The target is a cupin type-2 domain-containing protein from Alphaproteobacteria. The site lies toward its C-terminus, where helical segments, a strand and a long loop meet an earlier loop of the chain. The binder is a helical miniprotein of 80 residues.

Target sequence: MSQAIAKGLHPIIAEPGAPPIAAAGTSLVVREWSMSGPEYMHVHQSDDEAWHILEGTLRFRFADREVDAAPGTTVFVPAGLAHTYRAIEPSRYLIILTPKIDRLIARLLNWSEVSDLRSTLGEFDTVLAEQAAPQPGETLDERSGA

Starting binder sequence: SSKLKGFFGEENKQLLINIALILEYIAMKAKTTEEALKRFDEHKDAFAESLKKEAGFDDKKTEEVIEAAKEYLLEEMEKK

Predicted structure:
């Protein structure tokens, strides 16, 4: 299973049914993921992100609306807009990232070795946005996440 | 270093990162420690339910994580 990032001197082509793509270039990283998203509302101040849904449903939350993205849907979030998403059923999707945000995600997944989360977000031009107040009996996965 | 990090593991790292970032948000928005603790109390039950349901922690371990989360928040308030 290729979670390893491929840095190409040639095109990288993932046909349907191939192992999940993980490809990095100078300005873009393309990954196929099947995990749910983060559960915190945030803003990338200088980086755009995009998603393309292959299977299942991703629920996106923005400052003023919520959208359920079915297969074939493309979501583009320009820098400066608060967002989060989660899978509301088993899902497969492409995520298109800048190399900066790809590195941030890698740092967060090794959080036990990170001395200060807020400063780490700031190093990658990322800030937290308004989090929804929980409802009684609500778990974290029942509210808008990252 | 935070006691909250001591509960970090591969199977629960996303949950604990999410909790920590919510605590960072509370610390960022609260003007006083009293306000921060009130906001923490609003989230505490959701944290506990997620720890039990998603991480499979028993009541005692859940309570330990909730205390560690509170300590994390207080430490972040002191940095202000």
């Amino acid at each position: 299973m290729s979670q390893a990032i491929a840095k190409g001197l040639h095109p990288i082509i993932a046909e349907p049914g191939a192992p999940p793509i993980a490809a990095a270039g100078t300005s873009l990283v393309v990954r196929e993921w099947s995990m749910s998203g983060p559960e915190y509302m945030h803003v990338h101040q200088s980086d755009d992100e995009a998603w393309h849904i292959l299977e299942g449903t991703l629920r996106f939350r923005f400052a003023d609306r919520e959208v359920d993205a079915a297969p074939g849907t493309t979501v583009f979030v320009p820098a400066g807009l608060a967002h989060t998403y989660r899978a509301i059923e088993p899902s497969r999707y492409l995520i298109i990232l800048t190399p900066k945000i790809d590195r941030l995600i890698a740092r967060l997944l090794n959080w036990s070795e990170v001395s200060d989360l807020r400063s780490t977000l700031g190093e990658f031009d990322t800030v937290l946005a308004e989090q929804a107040a929980p409802q009684p009996g609500e778990t974290l996965d029942e509210r808008s996440g990252a | 270093s935070s006691k909250l990090k001591g509960f970090f593991g591969e199977e629960n790292k996303q949950l604990l990162i999410n909790i920590a970032l919510i605590l960072e948000y509370i610390a960022m928005k609260a003007k006083t420690t009293e306000e921060a603790l009130k906001r923490f109390d609003e989230h505490k039950d959701a944290f506990a339910e997620s720890l039990k349901k998603e991480a499979g922690f028993d009541d005692k371990k859940t309570e330990e994580v909730i205390e560690a989360a509170k300590e994390y928040l207080l430490e972040e308030m002191e940095k202000k």

All structures and binding effects here are computed predictions, and none has been measured. Each candidate edits the current lead, initially the starting binder, and is compared with it.

## Candidate 1: K5->G/A27->V

Binder K5, in helix 1, rests against target W111, S112 and V114, while A27 in helix 2 has no steady contact. Following these edits, predicted binding is reduced. G5 only grazes W111, V27 remains uninvolved, and the pose shifts. Losing the lysine's surface may matter, but the edits are not tested separately.

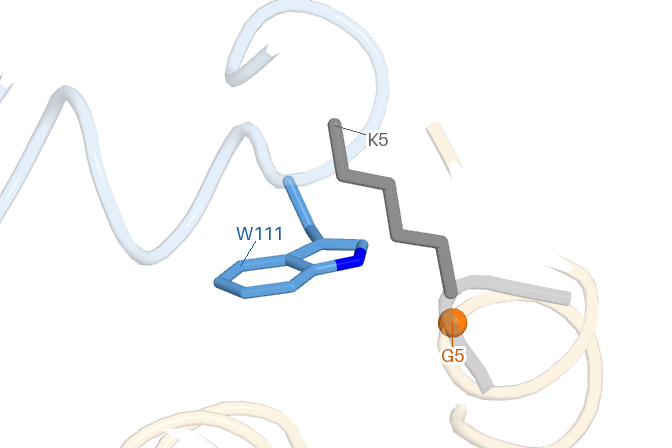
K5->G near target W111, with the old binder laid onto the new pose; the old side chain is gray, the new one orange and target residues blue. Dashes in these pictures mark polar contacts in a single prediction; the description keeps to bonds found in a majority of the models.

## Candidate 2: E24->L

Binder E24, in helix 2, lies against target R118. With E24->L, the predicted affinity rises. Leucine keeps that contact and adds target L117 and L128, suggesting that this largely nonpolar patch suits a hydrocarbon better than a carboxylate. This becomes the current lead.

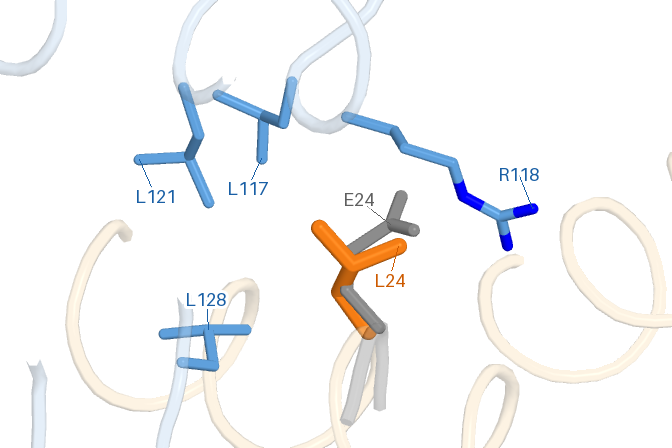
E24->L beside target L117, R118, L121 and L128.

## Candidate 3: E54->R/E76->Q

Binder E54, in helix 3, sits near the like charges of target E39 and D141. Binder E76, in helix 4, is near target D116 and forms a salt bridge with R118. Due to these edits, the modeled interaction is severely undermined. No reliable pose emerges. Arginine looks suited to its acidic neighbors, but glutamine cannot keep the salt bridge, and either edit could be responsible.

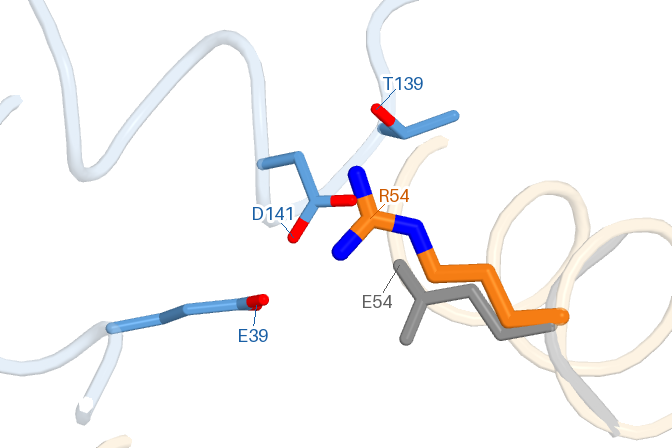
E54->R near target E39, T139 and D141, with the variant laid onto the earlier pose.

## Candidate 4: K5->I/Y25->W

In the current lead, K5 hydrogen-bonds to the backbone of target W111 and V114. Binder Y25, in helix 2, lies along target L128 to Q131 and hydrogen-bonds to E130. The binder bearing these edits is predicted to engage the target far less tightly than the current lead does. I5 touches W111 without hydrogen bonds. W25 reaches target Y40 and bonds to the A129 backbone but loses E130, and the pose shifts. Both edits sacrifice polar contacts, which may explain the loss.

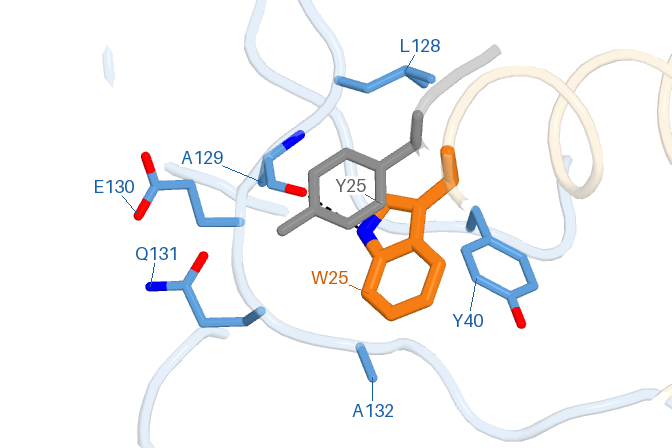
Y25->W beside target Y40 and L128 to A132.

## Candidate 5: H43->Y

Binder H43, in helix 3, rests on target P134. Under H43->Y, predicted binding is much worse. Tyrosine bonds to the P134 backbone and touches P136, but the pose shifts and binder Y25 leaves target L128 and A129. In this background, the larger ring seems to be accommodated at the expense of helix 2.

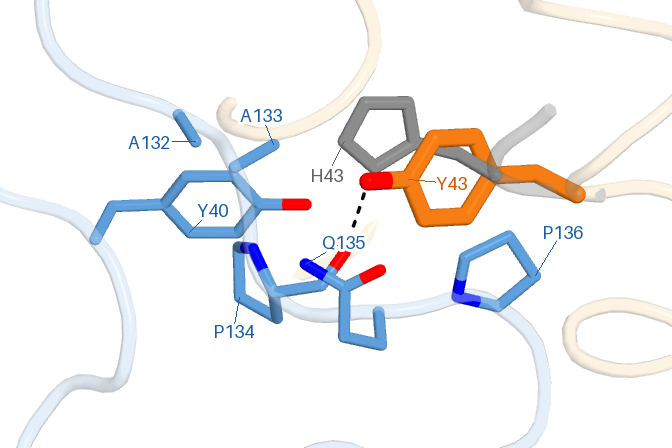
H43->Y beside target Y40 and A132 to P136.

## Candidate 6: H43->L

The same histidine on target P134 is replaced by an aliphatic residue. What is modeled in this case is H43->L, and it appears to impair binding greatly. Leucine finds no steady contact, perhaps because a flat ring fits against proline better than a branched chain does.

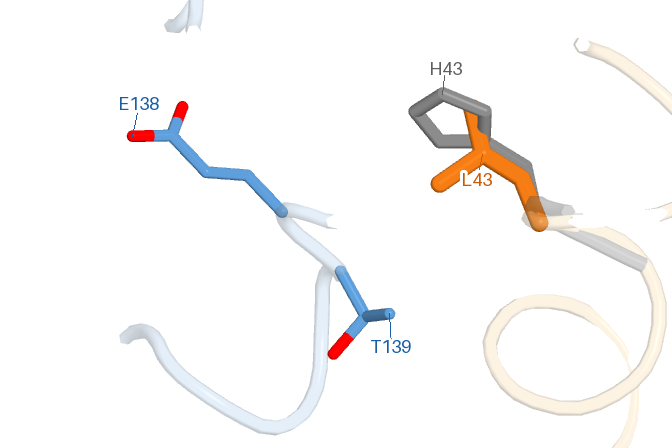
H43->L near target E138 and T139, with the old binder laid onto the new pose.

## Candidate 7: L16->Y/L21->M

In helix 2, binder L16 touches target W111, and L21 touches target Y40 and L117. Following these edits, predicted binding is enhanced. Y16 stays on W111, while M21 additionally reaches target L108, L121 and L128. Flexible methionine plausibly fills this hydrophobic pocket more fully, though tyrosine may share the credit. Both edits enter the current lead.

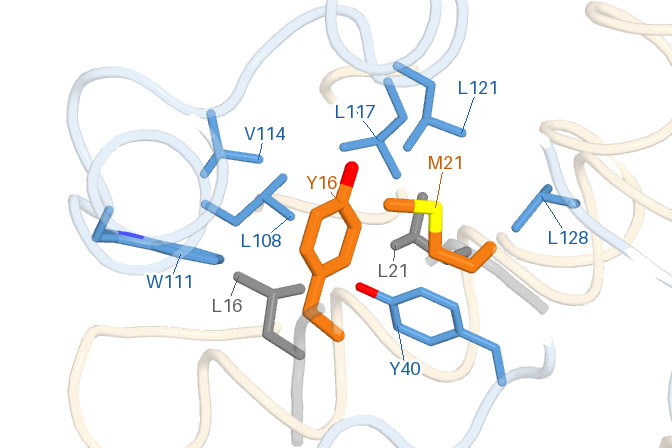
L21->M and L16->Y among target Y40, L108, W111, V114, L117, L121 and L128.

## Candidate 8: K5->Y/E42->D

Binder K5 bonds to the backbone of target W111 and V114, and E42 in helix 3 only brushes target P134. With these edits, the predicted affinity falls. Y5 bonds to W111 and touches V114 and S115, while D42 remains marginal. The lost backbone bond to V114 is a possible cause, although the edits are not separated.

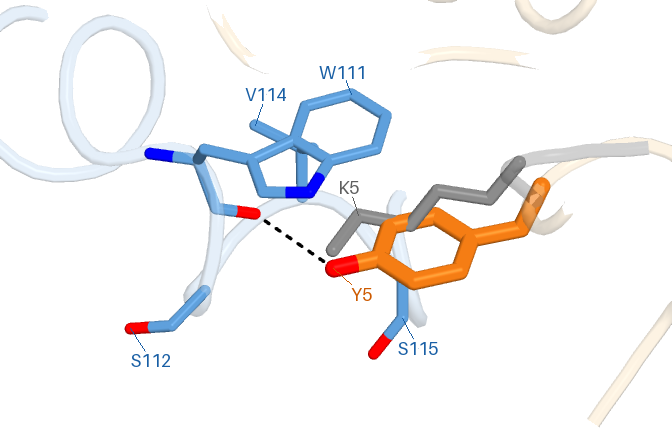
K5->Y beside target W111, S112, V114 and S115.

## Candidate 9: M21->L/H43->Y

Binder M21 fills the hydrophobic pocket, and H43 rests on target P134. Due to these edits, the modeled interaction is badly undermined. The complex cannot be placed reliably. Leucine may leave the pocket underfilled, but the tyrosine's part is unknown.

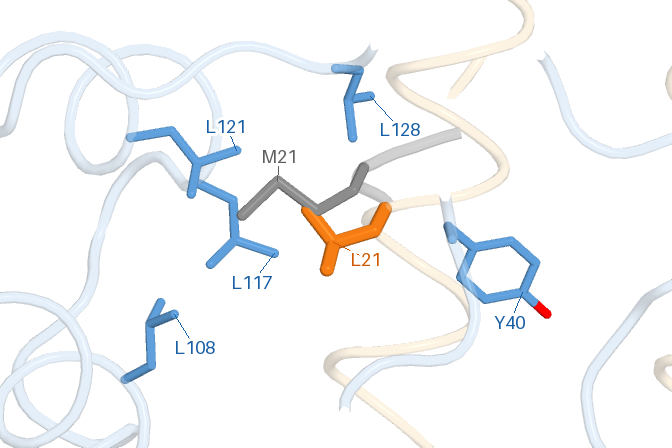
M21->L among target Y40, L108, L117, L121 and L128.

## Candidate 10: R39->Y/K79->E

Binder R39 in helix 3 and K79 in helix 4 only skim target E130 and R118, respectively. The binder bearing these edits is expected to engage the target much less tightly than the current lead does. Neither new residue makes steady contact, the pose shifts, and binder N18 loses its bond to the target E39 backbone. Both edits remove positive charge near an acidic loop-rich site, but the contacts alone do not explain so large a loss.

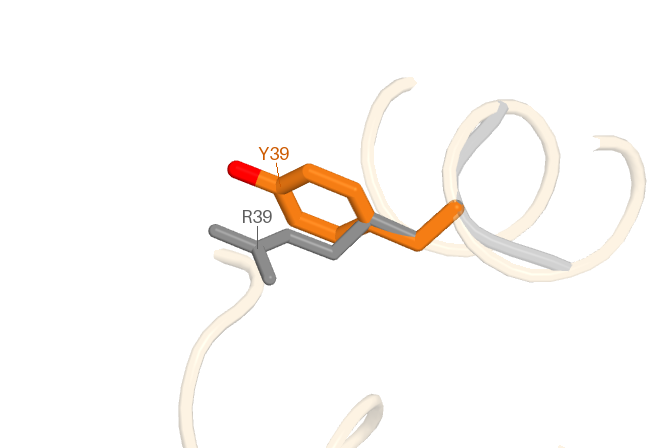
R39->Y, with the old binder laid onto the new pose and no target residue close enough to draw.

## Candidate 11: M21->I/E49->M

Binder M21 occupies the pocket, and E49 in helix 3 touches target T139. Under these edits, predicted binding is far worse. No dependable pose is found. Shorter, beta-branched isoleucine may fit the pocket poorly, though the edit at 49 could also contribute.

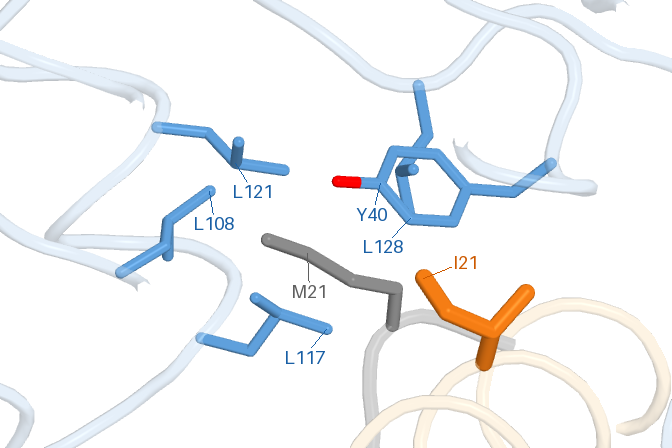
M21->I among target Y40, L108, L117, L121 and L128.

## Candidate 12: Y25->L/S50->I

Binder Y25 spans target L128 to Q131, and S50 in helix 3 hydrogen-bonds to the target L140 backbone. What is modeled in this case is Y25->L/S50->I, and it appears to impair binding sharply. L25 retains only Q131, while I50 touches L140 and D141 without bonding. Losing the ring's coverage and both hydroxyl groups probably outweighs the added nonpolar contact.

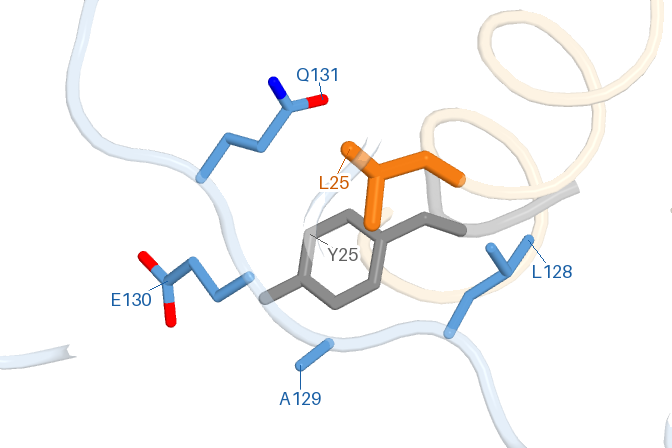
Y25->L beside target L128 to Q131.

## Candidate 13: F8->Y/L24->Y

Binder F8, in the loop after helix 1, lies on target W111, and L24 meets target L117, R118 and L128. Following these edits, predicted binding is greatly reduced. The model gives no trustworthy pose. Each edit adds bulk and a hydroxyl at a largely nonpolar contact, so either might disturb the fit.

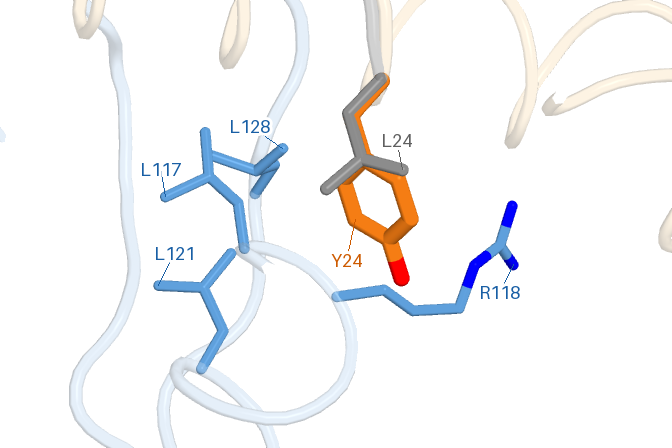
L24->Y near target L117, R118, L121 and L128, with the variant laid onto the earlier pose.

## Candidate 14: Q14->I/H43->Y

Binder Q14, in helix 2, brushes target P38, Y40 and L109, and H43 rests on target P134. With these edits, the predicted affinity rises. I14 only grazes L109. Y43 now bonds to the target A132 backbone and contacts P134 and R143, unlike in candidate 5. Its value seems to depend on context: both earlier Y43 candidates had L21 and Q14, whereas this one has M21 and I14. Both edits join the current lead.

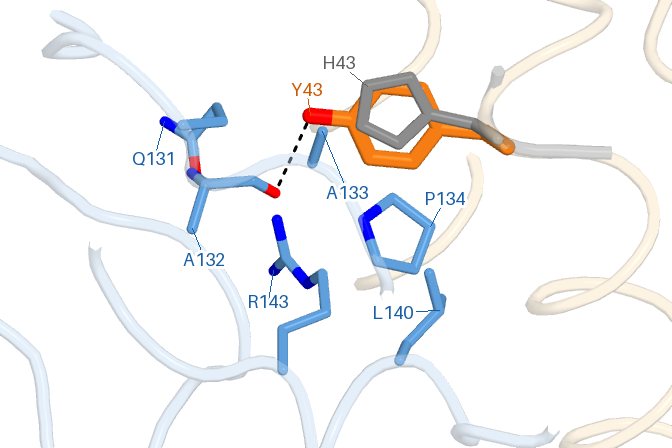
H43->Y beside target Q131 to P134, L140 and R143.

## Candidate 15: E76->F

Binder E76 holds target R118 through a salt bridge and a hydrogen bond involving backbone. Due to E76->F, the modeled interaction is undermined. Phenylalanine makes no steady contact, so the lost charge pair is the likely cost.

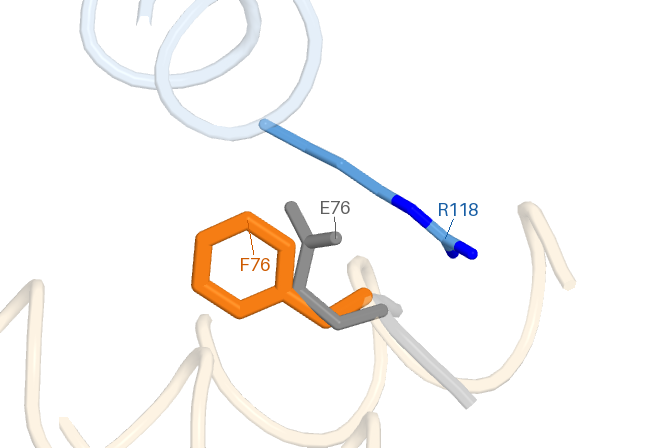
E76->F near target R118.

## Candidate 16: E76->W

A larger ring replaces the same glutamate paired with target R118. The binder bearing E76->W is predicted to engage the target less tightly than the current lead does. Tryptophan does reach R118, but that contact apparently cannot replace the salt bridge and hydrogen bond.

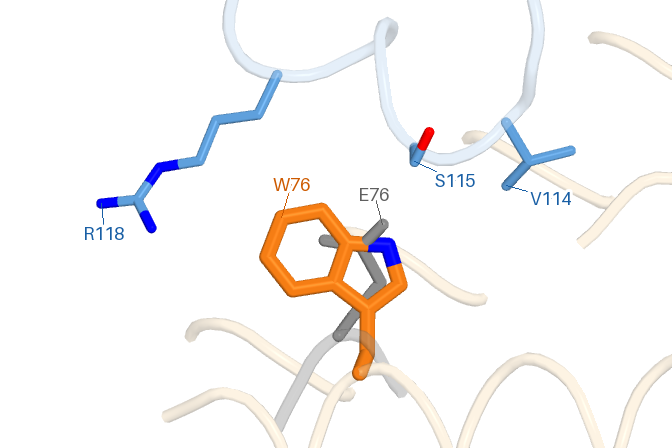
E76->W near target V114, S115 and R118.

## Candidate 17: L24->Y

Binder L24 sits against target L117, R118 and L128. Under L24->Y alone, predicted binding is far worse. Tyrosine keeps only R118, and binder M21 loses target L108. The ring is probably too bulky for this patch, which could also account for candidate 13.

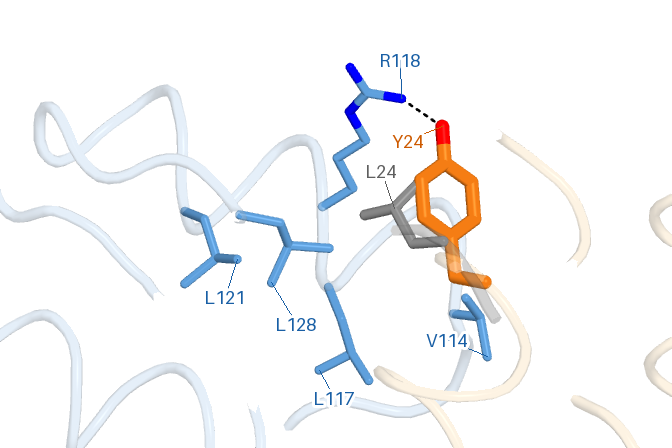
L24->Y beside target V114, L117, R118, L121 and L128.

## The resulting design

The best design is candidate 14, which carries Q14->I/L16->Y/L21->M/E24->L/H43->Y. It is predicted to bind far better than the starting binder, with a confidently modeled interface.

Final binder sequence: SSKLKGFFGEENKILYINIAMILLYIAMKAKTTEEALKRFDEYKDAFAESLKKEAGFDDKKTEEVIEAAKEYLLEEMEKK

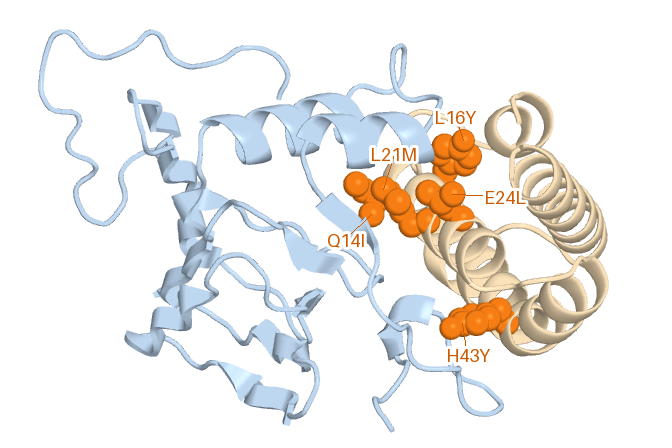
The final complex, with the target pale blue, the binder pale orange and side chains that differ from the start as orange spheres.

## What this target wants

The predictions favor a hydrophobic center on binder helix 2: flexible M21 in the pocket of target Y40, L108, L117 and L121, compact L24 against target L117, R118 and L128, and aromatic Y25 along target L128 to Q131. Binder K5, F8, K13 and Y16 surround target W111.

Around this center, they favor keeping polar anchors: binder K5, K13, N18 and S50 bonded to the target backbone, and acidic E76 paired with target R118. Binder position 43 suits a ring against target P134, with tyrosine favored only in the design that also has I14 and M21.

The predictions argue most directly against tyrosine at binder position 24, leucine at 43 and aromatics at 76. Replacing binder K5, M21, Y25 or S50 also looks risky, although those losses all come from paired edits.